# Editing a nanobody against a DUF3168 protein

The target is a DUF3168 domain-containing protein.

Target sequence: MDPQQELFTELLLELKEKYQDTGIGVYDTFLPPDKTPYPFVYLADSTQDDQANKTTVFGAVSQVIHVWHNNPRQRGTLSKILLEIKDMCYKIGETKNFGWSLVRVNQRILSDTTTKEPLMHGVLELEFTFN

Starting nanobody, numbered sequentially along the chain: QVQLVESGGGLVQPGGSLRLSCAASGFTFSDAVMYWVRQAPGKGPEWLSHMNILGTPIKYTDSVKGRFTISRDNAKNTLYLQMNSLKPDDTAVYYCVAVHRDNPGKPYWGQGTQVTVSS

Predicted starting complex, target first:
């Protein structure tokens, strides 16, 4: 069983369900298509660290989620989406083969001024423990 | 050093109730996910429920759902398990487990407390 893939699949499904009918797209592994409407959510890199003993496996999965927006005057919208995603992640308790709990979150909001139009970029670095 | 000390176990008749306590020290209690786990003789560990880092119960295994309640008191650094409608199948050693936010995936185990449900 692959904890990393199980969590990734769960997050992707829950994010897509949450933002269904909102105009906010949810993307994984591949870059979103050209002209994708802002804001959108991108489920990015993850890493896994295991600790095992005779009877149990504990481990951690680090997952990164990005939120992009093209309107710097709507920082409140970006912040709201980040808060909603954090709340969703705190409620994840199980997948098919594993129990889960979010134990740490780091959040950053960045401005990208290297493009013709400025972009706002939210980053959630999520640390989950599994059992 | 981290310490988790369970108490409140004992012998109880079927249909009875017990409240288990887990006193925690050596870490910031409010910064940890806390679990209750039991192990019956000859069986693997059964993860009953856990309290997420925000203090919300996340999950009850089907065998205890509706009968057991997990709670925590951050002021007393104590995790609780209220066990009602006890059955002989609930006979096990009950453990408190903590995972602190600074060490994801690294569990600390208590020594366990015996619960025996028998006529």
């Amino acid at each position: 069983m692959d904890p990393q893939q199980e969590l990734f699949t769960e997050l992707l499904l829950e994010l897509k369900e949450k933002y269904q009918d909102t105009g906010i797209g949810v993307y994984d592994t591949f870059l979103p298509p050209d002209k994708t409407p802002y804001p959108f959510v991108y489920l990015a890199d993850s890493t896994q660290d295991d600790q095992a003993n005779k009877t149990t496996v504990f481990g951690a999965v680090s997952q990164v989620i990005h939120v992009w927006h093209n309107n710097p005057r709507q920082r409140g919208t970006l912040s709201k989406i980040l808060l909603e995603i954090k709340d969703m992640c705190y409620k994840i308790g199980e997948t098919k083969n594993f129990g889960w709990s979010l134990v740490r979150v780091n959040q950053r909001i960045l401005s990208d001024t290297t493009t013709k139009e400025p972009l706002m970029h939210g980053v959630l670095e999520l640390e989950f423990t599994f059992n | 050093q981290v310490q988790l000390v369970e108490s409140g176990g004992g012998l109880v008749q079927p249909g009875g109730s017990l409240r288990l306590s887990c006193a925690a020290s050596g870490f910031t209690f409010s910064d940890a996910v806390m679990y209750w786990v039991r192990q019956a003789p000859g069986k693997g560990p059964e993860w009953l429920s856990h309290m997420n880092i925000l203090g919300t119960p996340i999950k009850y295994t089907d065998s205890v759902k509706g009968r057991f309640t997990i709670s925590r008191d951050n002021a007393k650094n104590t995790l609780y398990l209220q066990m009602n409608s006890l059955k002989p199948d609930d006979t096990a050693v009950y453990y408190c487990v903590a995972v602190h936010r600074d060490n994801p995936g690294k569990p600390y185990w208590g020594q366990g407390t015996q619960v025996t449900v028998s006529s």

Every structure and binding verdict here comes from computation rather than experiment.

## 1. V33T + L54F

The binder's Val33, in CDR1, rests against target Ser101 and Val103, while Leu54, in CDR2, touches target Tyr90. True or false: V33T + L54F would boost predicted affinity?

Result: False; it falls sharply, with no reliable binding pose. Either the added hydroxyl or the bulkier ring could be responsible. The starting sequence remains the working design.

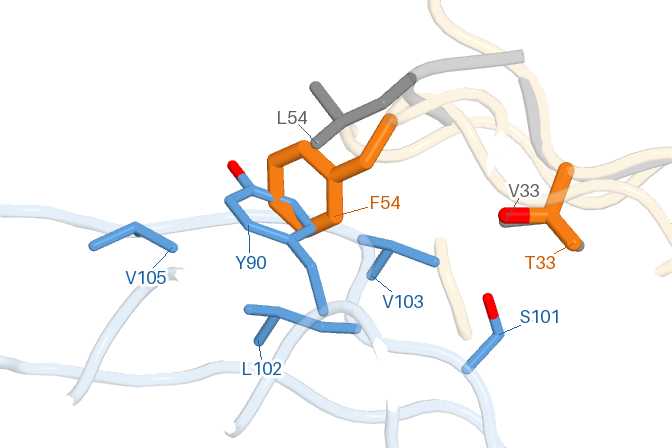
V33T + L54F overlaid on the earlier pose near target Tyr90, Ser101 and Val103, with old side chains gray, new ones orange and target residues blue. Dashes in these pictures mark polar contacts in a single prediction; the text counts only contacts that most of the models share.

## 2. I58L

In CDR2, the binder's Ile58 lies against target Lys91 and Gly93. Is I58L bad news for predicted binding?

Result: No, it's good news, and this variant becomes the working design. Leu58 keeps those contacts and also reaches target Ser101. Leucine branches farther from the backbone than isoleucine, which may fit this patch better.

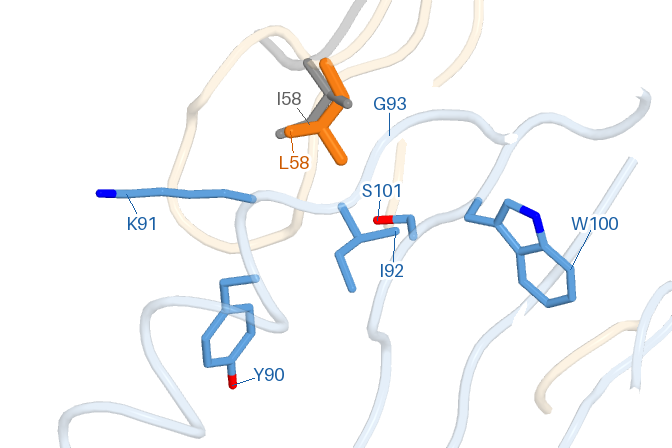
I58L beside target Lys91, Gly93 and Ser101.

## 3. H50L + L54M + L58I

All these edits fall in the binder's CDR2. His50 touches target Gly93 and hydrogen-bonds to the backbone of target Trp100. Leu54 meets target Tyr90, and Leu58 covers target Lys91, Gly93 and Ser101. What does H50L + L54M + L58I do to modelled binding?

Result: It impairs it severely, leaving no convincing complex. Leucine cannot replace histidine's hydrogen bond, and L58I undoes the previous gain, but the blame cannot be apportioned.

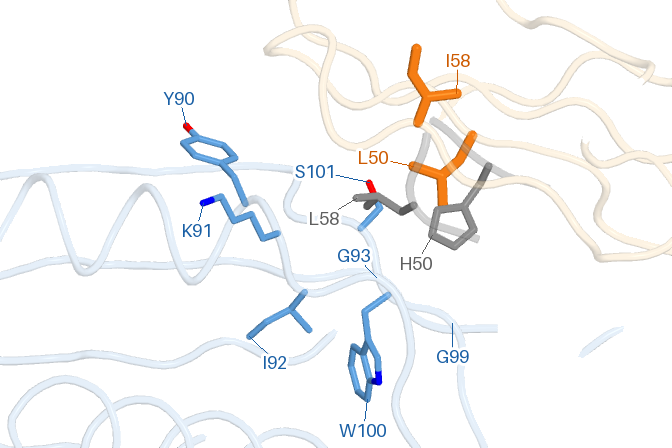
H50L and L58I near target Lys91, Gly93 and Trp100.

## 4. P104D

The binder's Pro104, in CDR3, sits against target Val103 and Glu127. What is the expected affinity change for P104D?

Result: A large decrease, with no dependable pose. Aspartate would bring negative charge close to target Glu127 and remove a ring that probably holds the loop in shape.

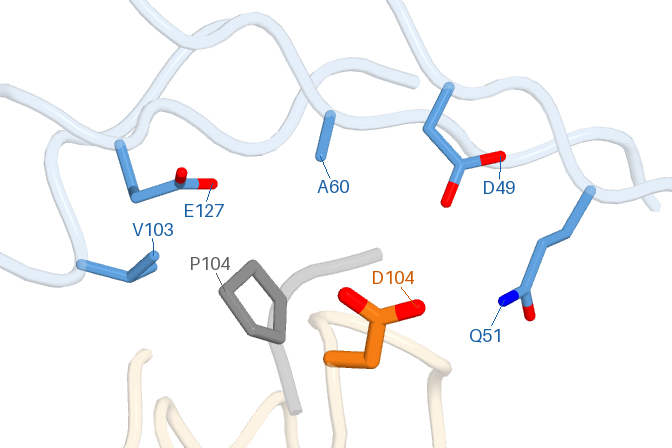
P104D overlaid on the earlier pose near target Val103 and Glu127.

## 5. L58G

The binder's Leu58 spans target Lys91, Gly93 and Ser101. Good or bad for predicted binding: L58G?

Result: Very bad; the nanobody can no longer be placed with confidence. Glycine has no side chain to cover this patch, and its flexibility may also loosen CDR2.

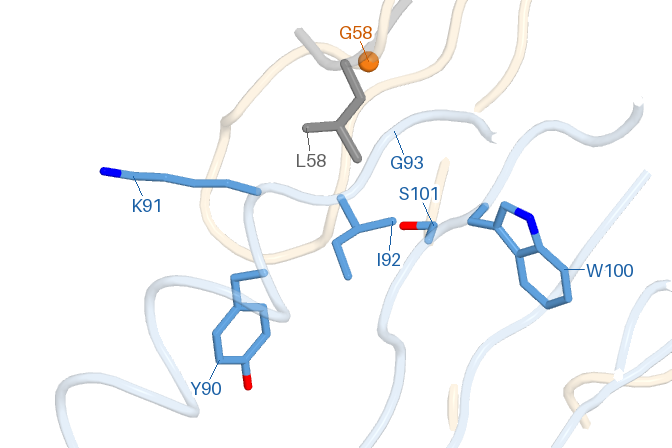
L58G near target Lys91, Gly93 and Ser101.

## 6. L54F + V99L

The binder's Leu54 contacts target Tyr90, and Val99, in CDR3, nestles against target Phe58 and Thr129. Should L54F + V99L go into an affinity-maturation round?

Result: No; it is predicted to undermine binding badly, and no credible pose emerges. L54F also appeared in variant 1, which makes it a suspect, though V99L may do harm of its own.

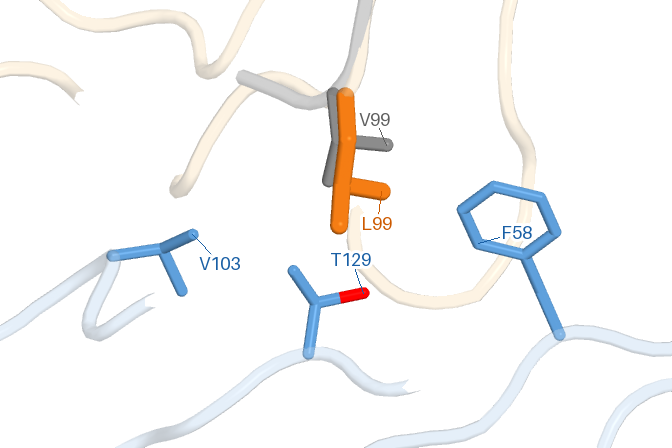
V99L overlaid on the earlier pose near target Phe58 and Thr129.

## 7. L58A

The working design still has Leu58 against target Lys91, Gly93 and Ser101. True or false: L58A would raise predicted affinity?

Result: False; it goes down, though less than with glycine. Ala58 reaches only target Gly93, and binder Val33 loses target Val103. New hydrogen bonds, from the backbone of binder Lys59 to target Glu94 and from binder Arg101 to the backbone of target Val103, apparently do not compensate. A methyl group seems too short here, so Leu58 stays.

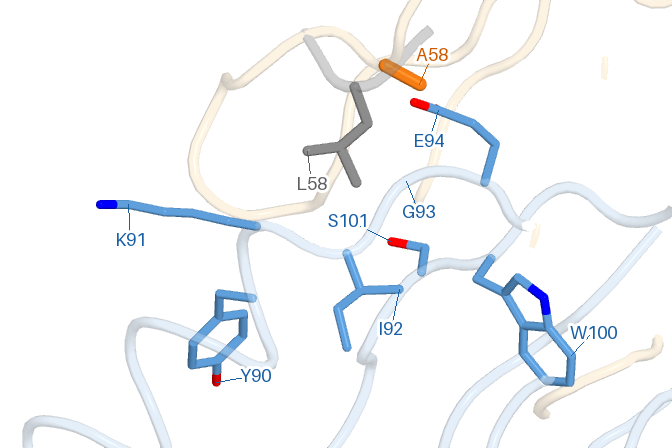
L58A beside target Lys91, Gly93, Glu94 and Ser101.

## 8. L54Y + P104W

The binder's Leu54 leans on target Tyr90, and Pro104 on target Val103 and Glu127. Does L54Y + P104W spell trouble for modelled binding?

Result: Yes, serious trouble, with no trustworthy pose. Either aromatic ring could crowd the interface, and losing proline may again unsettle CDR3.

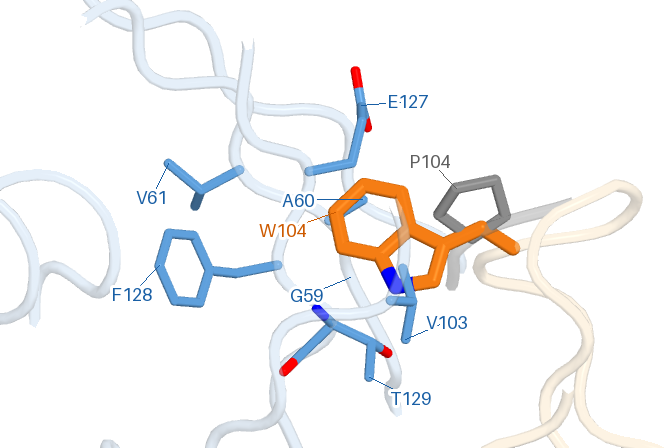
P104W overlaid on the earlier pose near target Ala60, Val103 and Glu127.

## 9. N52S + L58P

In the binder's CDR2, Asn52 hydrogen-bonds to the backbone of target Tyr90, while Leu58 contacts target Lys91, Gly93 and Ser101. How does N52S + L58P affect predicted binding?

Result: It weakens it greatly, and the binder's placement becomes uncertain. Serine may be too short to make asparagine's bond, or proline may distort the binder's backbone.

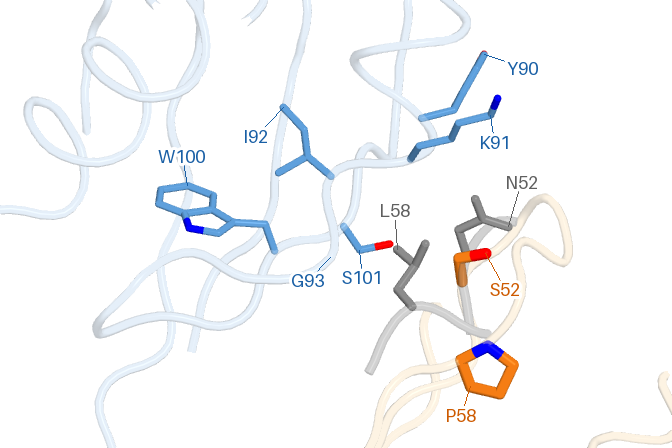
N52S + L58P near target Tyr90, Lys91 and Gly93.

## 10. I53M + R101S

The binder's Ile53, in CDR2, touches target Tyr90. Arg101, in CDR3, lies against target Val103 and hydrogen-bonds through its backbone to target Arg104. What affinity change is expected for I53M + R101S?

Result: An increase, and both edits join the working design. Met53 contacts target Val103 instead of Tyr90. Binder Ser101 gives up target Val103 but keeps the backbone bond, and binder His50 gains a hydrogen bond to target Ser101. Flexible methionine may suit Val103, and serine may ease repulsion from Arg104, but neither edit is tested alone.

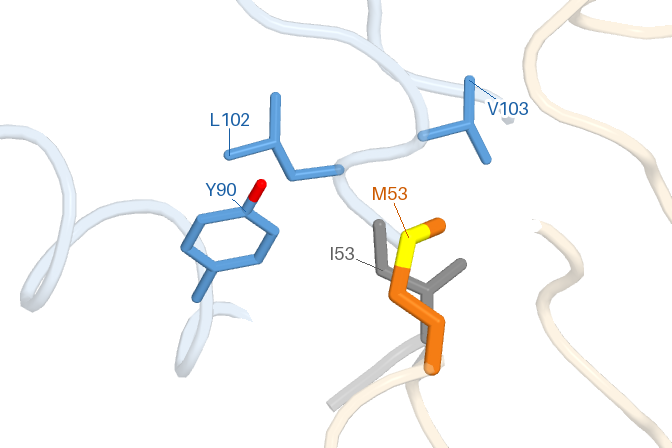
I53M beside target Tyr90, Leu102 and Val103.

## 11. V99Y

The binder's Val99 sits against target Phe58 and Thr129. Is V99Y good or bad for computed binding?

Result: Bad, by a wide margin, with no reliable complex. A nearby phenylalanine might seem to invite another ring, but tyrosine is probably too large for the space valine occupies.

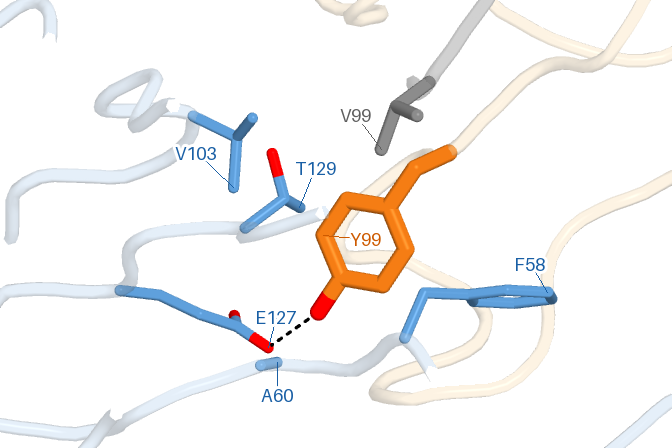
V99Y near target Phe58, Glu127 and Thr129.

## 12. V33T + V99I + G105V

The binder's Val33 touches target Ser101 and Val103, and Val99 touches target Phe58 and Thr129. Gly105, in CDR3, makes a backbone hydrogen bond to target Thr129. Should V33T + V99I + G105V be kept for affinity maturation?

Result: Yes; it is predicted to boost binding and becomes the working design. Thr33 touches and hydrogen-bonds to target Ser101, Ile99 keeps valine's partners, and Val105 settles against target Phe58, Gly59 and Ala60.

Binder Pro104 takes over the backbone bond to target Thr129 and trades target Val103 for Ala60, while binder Ser101 picks up target Val103. Binder Trp47 loses target Asn131, and His50 loses its bond to target Ser101.

The added nonpolar packing and threonine's hydrogen bond plausibly help, though no single edit can claim the gain. V33T is tolerated here, which casts further suspicion on L54F in variant 1.

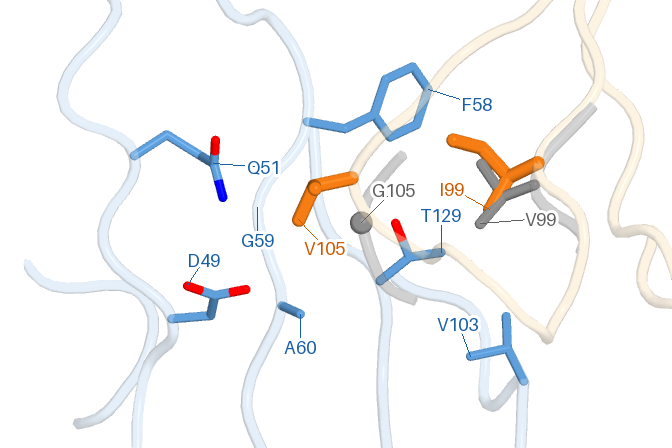
G105V and V99I beside target Phe58, Gly59, Ala60 and Thr129.

## 13. M53I + D102Q + V105L

The binder's Met53 contacts target Val103. In CDR3, Asp102 forms a salt bridge with target Arg104, and Val105 covers target Phe58, Gly59 and Ala60. True or false: M53I + D102Q + V105L would improve predicted affinity?

Result: False; it drops steeply. Ile53 returns to target Tyr90, neutral Gln102 only grazes target Arg104, and Leu105 exchanges target Phe58 for Asp49.

Binder Pro104 loses its bond to target Thr129. Binder His50 loses its bond to the backbone of target Gly93 but gains packing against Trp100, and binder Trp47 slides from target Val57 to Thr56. The missing salt bridge and a shifted CDR3 are likely, though unseparated, causes.

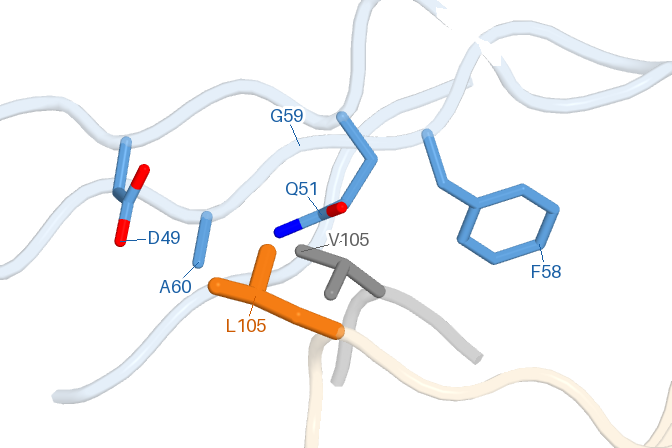
V105L beside target Asp49, Phe58, Gly59 and Ala60.

## 14. N52K

The binder's Asn52 still hydrogen-bonds to the backbone of target Tyr90. Would N52K be bad news for predicted binding?

Result: Yes, very bad news; no convincing pose remains. Lysine can donate hydrogen bonds, but its length and charge probably suit this spot poorly compared with a short, neutral amide.

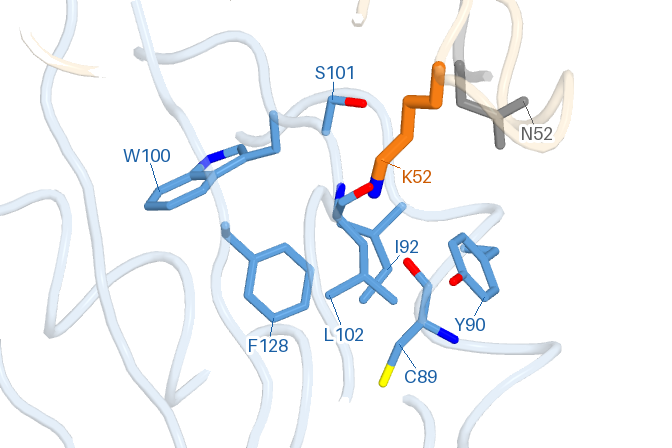
N52K overlaid on the earlier pose near target Tyr90, Trp100 and Leu102.

## 15. N52W + L54W + S101V

The binder's Asn52 and Leu54 both engage target Tyr90. Binder Ser101 touches target Val103 and bonds through its backbone to target Arg104. What does N52W + L54W + S101V do to modelled binding?

Result: It damages it heavily, leaving no dependable pose. The tryptophans probably overcrowd the region around target Tyr90, while the effect of S101V cannot be separated.

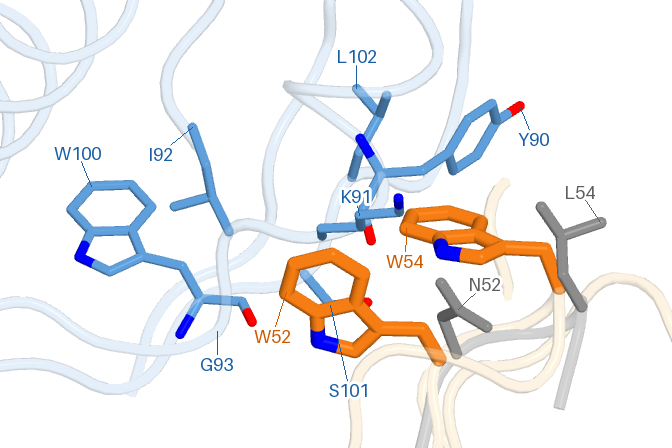
N52W and L54W overlaid on the earlier pose near target Tyr90 and Lys91.

## What the target wants from a binder

The best design is variant 12, carrying V33T + I53M + I58L + V99I + R101S + G105V. Its interface is confidently modelled, and its predicted binding is far better than at the start.

Final sequence: QVQLVESGGGLVQPGGSLRLSCAASGFTFSDATMYWVRQAPGKGPEWLSHMNMLGTPLKYTDSVKGRFTISRDNAKNTLYLQMNSLKPDDTAVYYCVAIHSDNPVKPYWGQGTQVTVSS

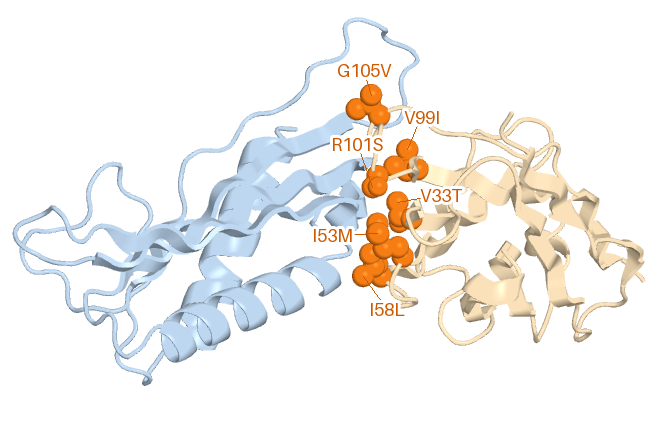
The final complex, with the target pale blue, the binder pale orange and the changed side chains as orange spheres.

Around target Tyr90 to Gly93, the predictions favor precise polar contacts flanked by leucines. The binder's His50 and Asn52 hydrogen-bond to the target backbone, Leu54 meets Tyr90, and Leu58 outperforms isoleucine, alanine and glycine. Every variant replacing Leu54 fares much worse, although each has other edits too.

Around target Phe58, they favor compact, branched hydrophobic residues at binder positions 99 and 105, supported by the binder's Tyr35, Trp47 and Pro107. Binder Pro104 is worth keeping for its packing and its backbone bond to target Thr129.

Along target Ser101 to Arg104, the favored combination is binder Thr33 for a hydrogen bond, Met53 for packing, a small Ser101, and acidic Asp102 for the salt bridge.

The clearest things to avoid, according to the predictions, are lysine at binder position 52, a tiny residue at 58, tyrosine at 99 and aspartate at 104. Every variant that adds an aromatic ring also fares much worse, so modest changes in shape look more promising than added bulk.